# Substitutions in a minibinder against a phosphotransferase IIB subunit

The target was the lactose/cellobiose-specific IIB subunit of a phosphotransferase system from Clostridia.

Target sequence: MRSNGKRVVLVACGTGIATSTVVAERVKKIIEENAINADVVQCKMSEVASRENEADLLVTTSILPKTYKIPVVNAMGYLTGMGVEKLDQQILDYLTLKNSEVKKSNG

Starting binder sequence: SIIDRLKKYIDEFKKAKTIKDKEKVVKEAIKVLPKEQRERVVKAFKTNPNEAQFEIEIVEDGKKYILAIAREGDELGMGLIKVN

The predicted pose of the binder on its target:
């Protein structure tokens, strides 16, 4: 999370920038439609580890060779058409409630 | 053309009703790939049938496409995306 309270979503895909642009545009649409205070940042898969501390969610089409400190969503369905509504809801859940709700029950 | 062949396989994939029929279409579609890539896809589906996924770049006449293939449990997906 950025210092201004804005969440950061990393989007990284194995085949390069064009695939990650397709995925990033979908995530941006979710953010806009739900008035979420978040930014989307595209990067290379090789850059994810160094950017992890700046981000709140990783959305990727790659099978992960390791675990990261932030939540990860596999967004392959945006390319194959498989399970698109479920993916939308999963991303929305990560951006709106899960971390905040766990910490805040009486605010 | 390779892309025209893949577009036909995508149409066949959408019409296939069982996972076995979908797998058959995928096996035919990947024949447009170099042999080494095709063999990697086949091996991965045999070894990790519930988690295999691939993004395969195809360039034709200066246009770039991504062939995306993924299995999750009993579901199989295949899509062809034109990328600029």
């Amino acid at each position: 999370m950025r210092s201004n309270g804005k969440r950061v979503v990393l989007v990284a895909c194995g085949t390069g920038i064009a695939t990650s642009t397709v995925v990033a545009e979908r995530v941006k649409k979710i953010i806009e439609e739900n008035a979420i205070n978040a930014d989307v940042v595209q990067c290379k898969m090789s850059e994810v580890a160094s950017r992890e501390n700046e981000a709140d969610l990783l959305v990727t089409t790659s099978i992960l060779p390791k675990t990261y400190k932030i939540p990860v969503v596999n967004a392959m369905g945006y390319l194959t058409g498989m399970g698109v509504e479920k993916l939308d809801q999963q991303i929305l859940d990560y951006l709106t409630l899960k971390n905040s709700e766990v910490k805040k029950s009486n605010g | 053309s390779i892309i025209d062949r893949l577009k036909k396989y995508i149409d066949e994939f959408k019409k296939a009703k069982t996972i076995k029929d979908k797998e058959k279409v995928v096996k035919e579609a990947i024949k447009v790939l170099p042999k080494e890539q095709r063999e990697r896809v086949v091996k991965a589906f045999k070894t990790n049938p519930n988690e295999a996924q691939f993004e395969i770049e195809i360039v034709e006449d200066g246009k770039k496409y991504i062939l995306a293939i993924a299995r999750e449990g009993d579901e199989l997906g295949m899509g062809l995306i034109k990328v600029n």

All structures, and every gain, loss or lack of change in binding, were estimated by computation rather than measured.

(1) The first design carried A44I/E55I. Binder A44 had no stable target contact, while E55 hydrogen-bonded to target T15 and T61 and lay against M76 and L79. The modelled interaction got stronger, and this design became the incumbent, the basis for further substitutions. I55 gave up the hydrogen bonds but still packed against target T15, M76 and L79. This largely nonpolar patch probably suited a hydrocarbon better than a carboxylate, although an indirect contribution from A44I could not be excluded.

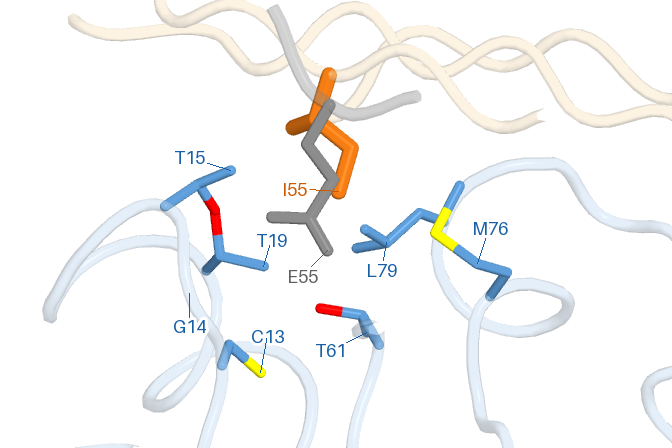
E55I, with the old side chain in gray, the new one in orange and target residues, including T15, T61, M76 and L79, in blue. The close-ups each come from a single predicted structure, whose polar contacts are dashed; the text goes by what most predictions agree on, which may be fewer bonds.

(2) In I66L/A68P/E75I/L80I, binder I66 had rested on target A18 and T19, and A68 on target L79, while E75 and L80 had grazed target M82 and L79, respectively. The design was predicted to bind far worse. No reliable pose emerged. Proline, which lacks a backbone amide hydrogen, may have disrupted the second strand.

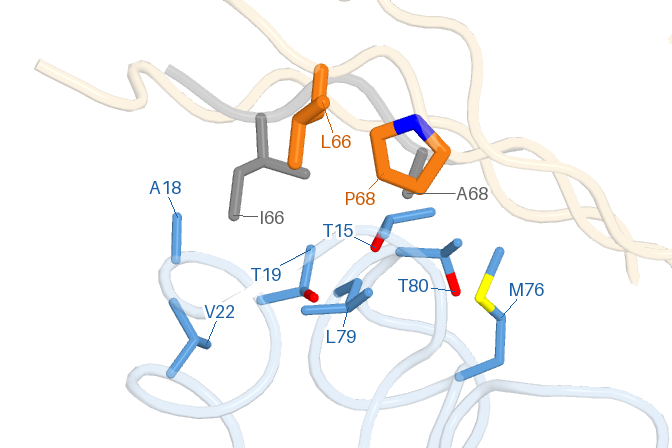
A68P and I66L, with target residues including A18, T19 and L79.

(3) D11K/V32A altered two helical positions, neither in steady contact with the target. Predicted binding was essentially unchanged, and the incumbent stayed. The new residues also made no lasting contact, and binder A70 lost its packing on target M76 at little apparent cost.

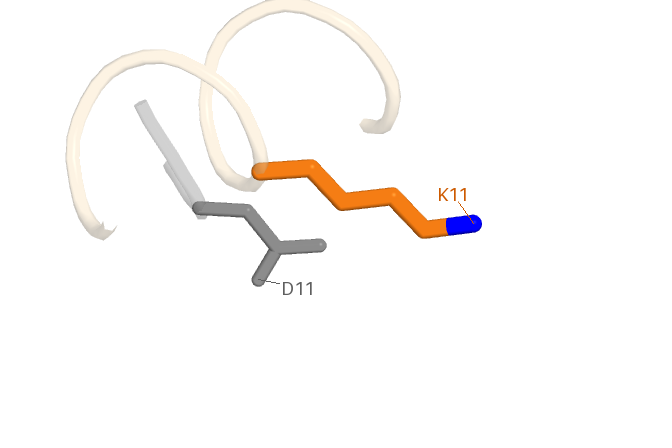
D11K, with no target residue near enough to be drawn.

(4) E51Q/E75V replaced loop glutamates that lay against target I63 and brushed target M82, respectively. The modelled interaction was about as strong as before, and neither substitution was kept. Binder V75 settled against target M82, but Q51 only skimmed target I63 and A70 left target M76, so small gains and losses may have cancelled.

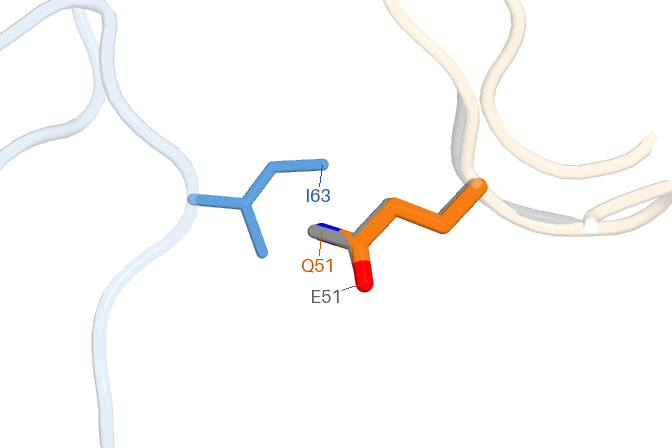
E51Q beside target I63.

(5) Of the residues changed in I66V/R71Y/E72D, only I66 had held steady contacts, with target A18 and T19. This design was predicted to bind better and became the incumbent. V66 lay against target A18 and L79, while I55 gained target T19 and E57 gained target T15 and G16. Binder E51 and A70 lost their packing. The smaller valine may have let the neighbouring strand seat more closely, though it was not tested alone.

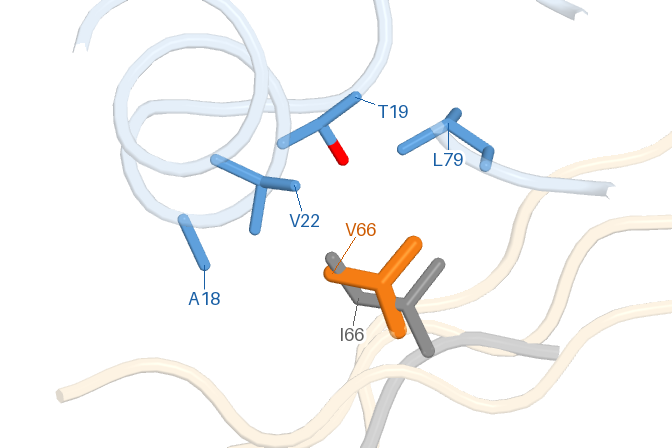
I66V with target A18, T19, V22 and L79.

(6) The next design was I55L/G79L/I81F. Binder I55 had contacted target T15, T19, M76 and L79, binder G79 had grazed target L79 and T80, and I81 had covered target V22 and L79. The modelled interaction became much weaker. The binder adopted a different pose, with L55 on target M76 and L79, its own L79 on target I63, and F81 on target M76. The added bulk on the third strand plausibly did not fit the original arrangement.

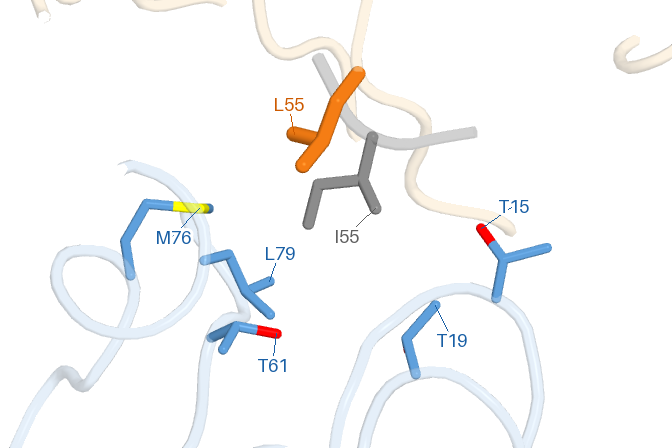
I55L with target T15, T19, T61, M76 and L79.

(7) I55V/V66R/A68Q/M78F changed three residues that converged on target L79, plus M78, which lightly touched target T80. Predicted binding was far worse. The complex could not be modelled with confidence, perhaps because long polar side chains were poor partners for the target's leucine.

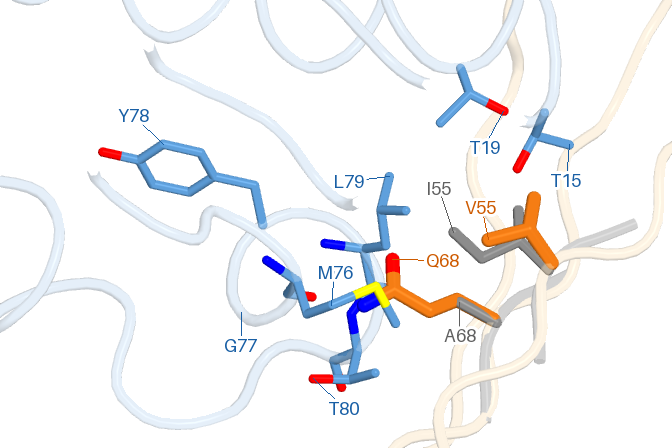
A68Q and I55V laid onto the earlier design's pose, with target residues including T15, M76 and L79.

(8) L76Y/G77E involved two third-strand residues in marginal contact with target M82 and, for G77, target T80. The design was predicted to bind much worse than the incumbent. With no dependable pose, contacts offered no explanation, though crowding by the larger side chains was a possibility.

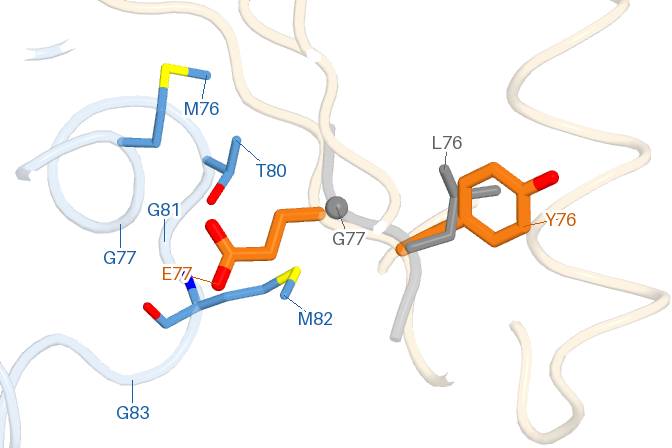
G77E and L76Y laid onto the earlier design's pose, with target residues including T80 and M82.

(9) In L76M/N84K, binder L76 had only brushed target M82, and the terminal N84 had no regular partner. Predicted binding held level, and the incumbent was retained. The new methionine touched target M82 just as lightly and K84 stayed free, suggesting that both positions were peripheral.

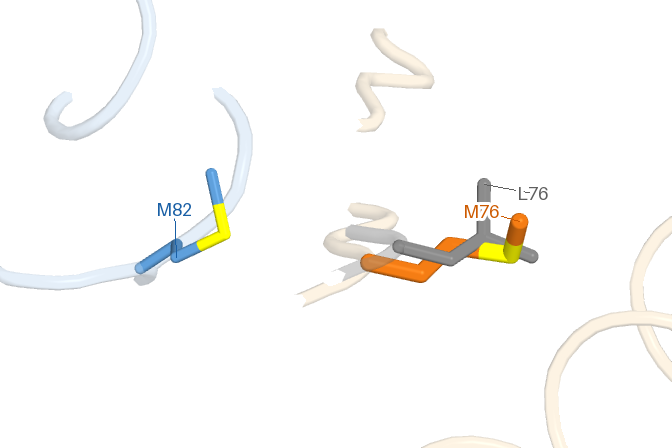
L76M beside target M82.

(10) E57D/L80M shortened a glutamate that packed against target T15, G16 and A18 and hydrogen-bonded to the backbone of A18 and T19 and to the T19 side chain. Binder L80 had grazed target L79. The modelled interaction got weaker. D57 kept only a faint contact with target T15, I55 and V66 lost packing, and M80 behaved like the leucine. Aspartate was probably too short to reach the start of the target helix, where exposed backbone amides can hold a carboxylate.

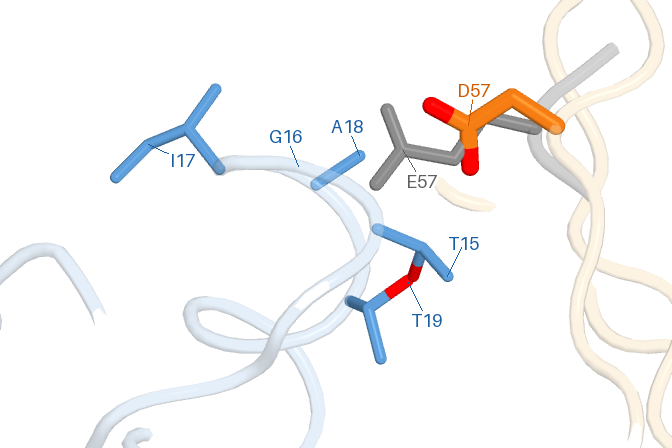
E57D with target T15, G16, I17, A18 and T19.

(11) I2M/E51N replaced two residues without persistent target contacts in the incumbent. The design was predicted to bind better, and both substitutions were carried forward. N51 just reached target I63 and M2 made no steady contact, so the contacts did not explain the gain.

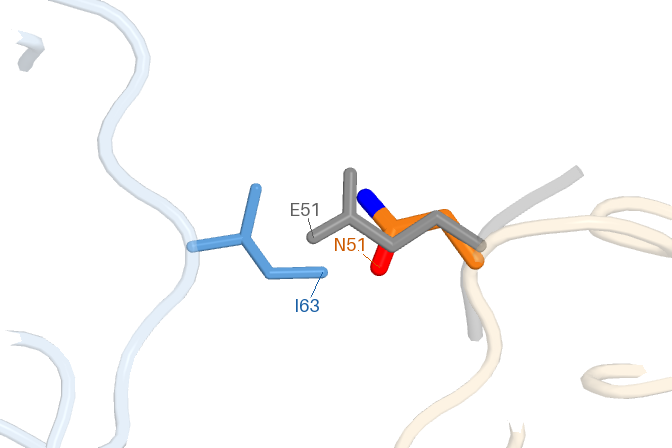
E51N beside target I63.

(12) In A68V/I69K/A70G/L80R, binder A68 and A70 had rested on target L79 and M76, respectively. I69 had skimmed target M76 and T80, and L80 target L79. A much weaker modelled interaction resulted, with no trustworthy pose. Exchanging two hydrophobic strand residues for charged ones while adding a flexible glycine may have destabilized the sheet.

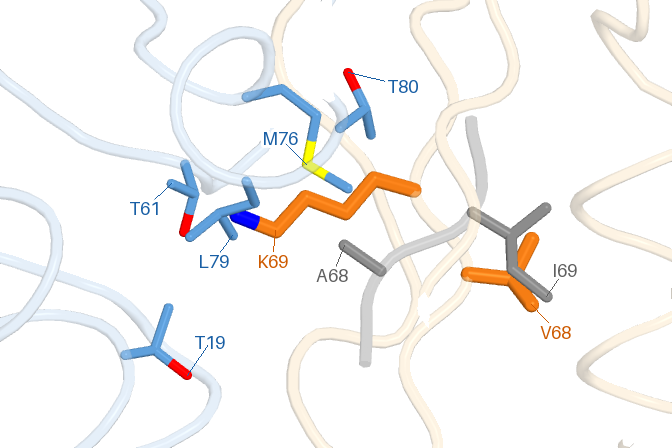
I69K and A68V laid onto the earlier design's pose, with target residues including M76, L79 and T80.

(13) None of the residues replaced in Y9R/N50E/K64T/L67F had been in stable contact with the target. The modelled interaction strengthened, making this design the incumbent. The only new contact was a slight one between T64 and target A18. The benefit may have arisen within the binder's fold and could not be assigned to one substitution.

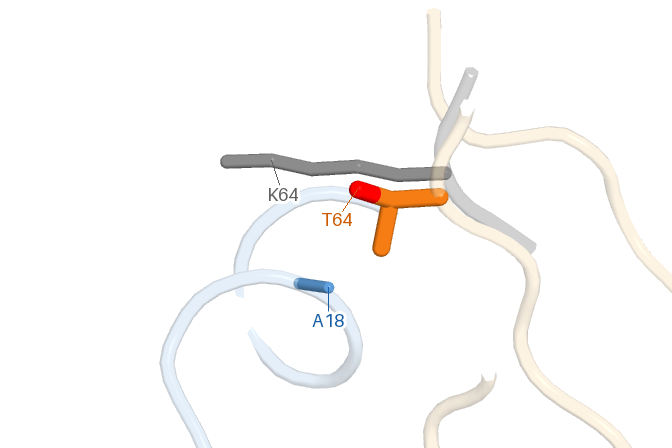
K64T beside target A18.

(14) I55M/E57D changed both the isoleucine seated among target T15, T19, M76 and L79 and the glutamate that by now hydrogen-bonded to target G16, A18 and T19. The design was predicted to bind far worse. M55 exchanged target T19 for T61, and D57 lay against target A18 without hydrogen bonds. Losing those bonds was again a likely cause, and methionine may have added to the penalty.

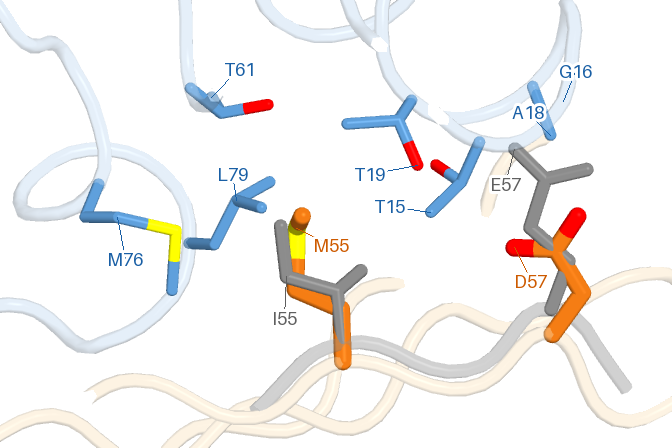
I55M and E57D, with target residues including T15, G16, A18, T19 and T61.

(15) In V66S/M78T, V66 had bridged target A18 and L79, and M78 had lain at the edge of target T80. The modelled interaction weakened sharply. S66 formed a hydrogen bond to target T19 but lost the valine's packing, and E57 no longer packed against target A18. T78 remained marginal. One polar bond seemed a poor exchange for hydrophobic contact here.

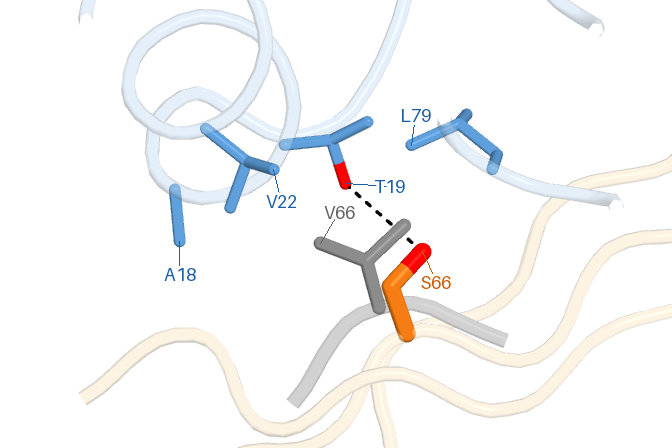
V66S with target A18, T19, V22 and L79.

(16) A70Y/I81V/V83S replaced an alanine loosely touching target M76, T80 and M82, an isoleucine on target V22 and L79, and a valine on target A18. Predicted binding was about the same, and the design was not adopted. Y70 packed against target M76 and M82 and hydrogen-bonded to target N74, which lost its bond to binder Q53. V81 and S83 kept their predecessors' partners, and S83 added a hydrogen bond to the backbone of target A18. These changes appeared to balance.

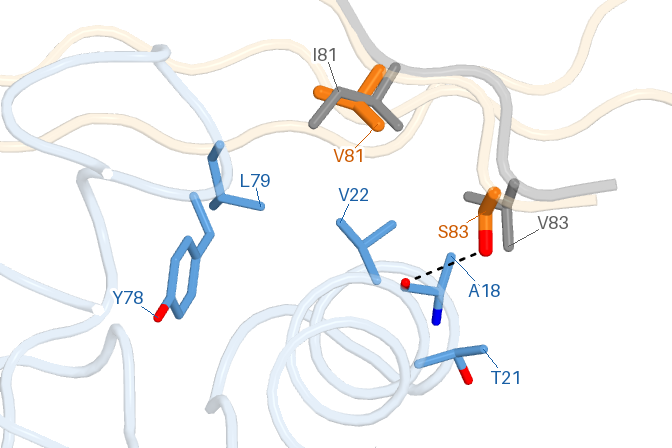
I81V and V83S, with target residues including A18, V22 and L79.

(17) E57Q/A68V/E75V/L80M altered the glutamate bonded to target G16, A18 and T19, along with A68 on target L79, E75 on target M82 and the peripheral L80. This design was predicted to bind much worse. V68 spread across target M76, L79 and T80, and A70 met target M76, but Q57 only grazed target A18 and V75 lost contact. Binder Q53 lost its bond to target N74, and I55 its packing on target T19 and L79. Position 57 probably needed charge as well as length, although the larger V68 may also have pushed the sheet away.

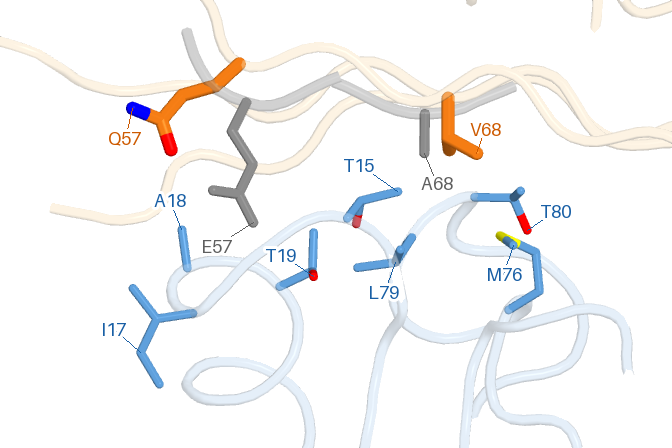
E57Q and A68V, with target residues including A18, T19, M76 and L79.

(18) In I56M/A70I, both original residues had made only glancing contacts, I56 with target T15 and A70 with target M76, T80 and M82. The modelled interaction got weaker. I70 packed more fully against the same partners, while M56 had no steady contact. The contacts did not explain the decline, and since tyrosine had been tolerated at position 70, size alone was an unlikely cause.

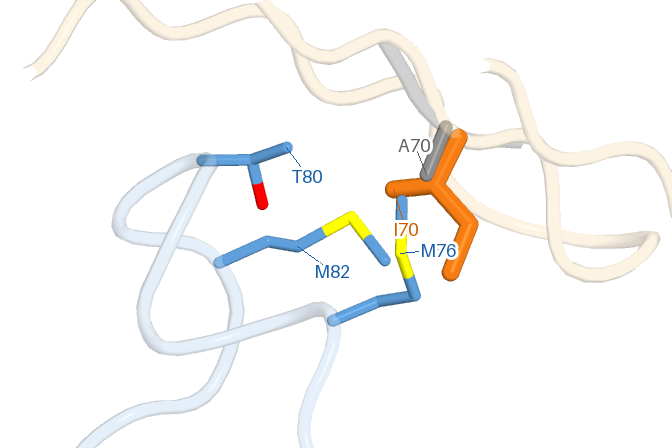
A70I with target M76, T80 and M82.

The best design overall was design 13, which was predicted to bind far better than the start and had a confidently modelled interface. It carried I2M/Y9R/A44I/N50E/E51N/E55I/K64T/I66V/L67F/R71Y/E72D.

Final binder sequence: SMIDRLKKRIDEFKKAKTIKDKEKVVKEAIKVLPKEQRERVVKIFKTNPENAQFIIEIVEDGKTYVFAIAYDGDELGMGLIKVN

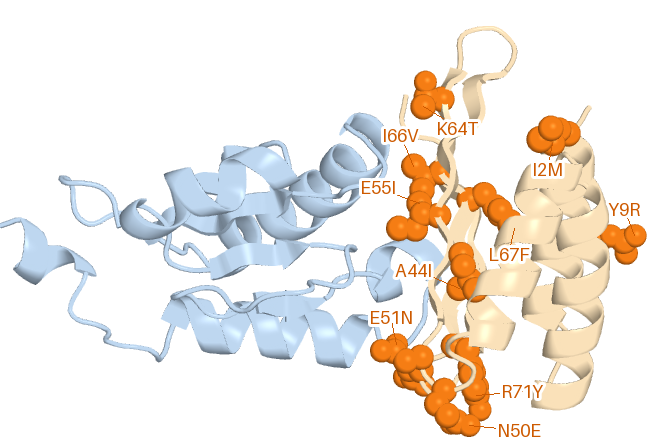
The final complex, with the target in pale blue, the binder in pale orange and side chains that differ from the start as orange spheres.

The predictions favored a binder sheet that presented compact hydrophobic side chains around target L79. Isoleucine at position 55 also covered target T15, T19 and M76, valine at 66 reached target A18, alanine sufficed at 68, and isoleucine or valine at 81 met target V22. Two polar anchors flanked this patch: E57, whose carboxylate bonded to target G16, A18 and T19 at the start of a helix, and Q53, never varied, which bonded to target T61 and N74. At the rim, D72 and E75 lay against target M82 and V83 against target A18, and positions 75 and 83 tolerated some change.

The predictions disfavored designs that shortened or neutralized E57, exchanged I55 for leucine, valine or methionine, made position 66 polar, or replaced A68. Designs that enlarged binder G77 or G79, or put charges at 69 and 80, also fared poorly. Because substitutions always came in groups, each of these preferences remained an inference. Extra contacts at the rim brought no clear predicted benefit, and they did not compensate for disturbing the hydrophobic patch or the glutamate anchor.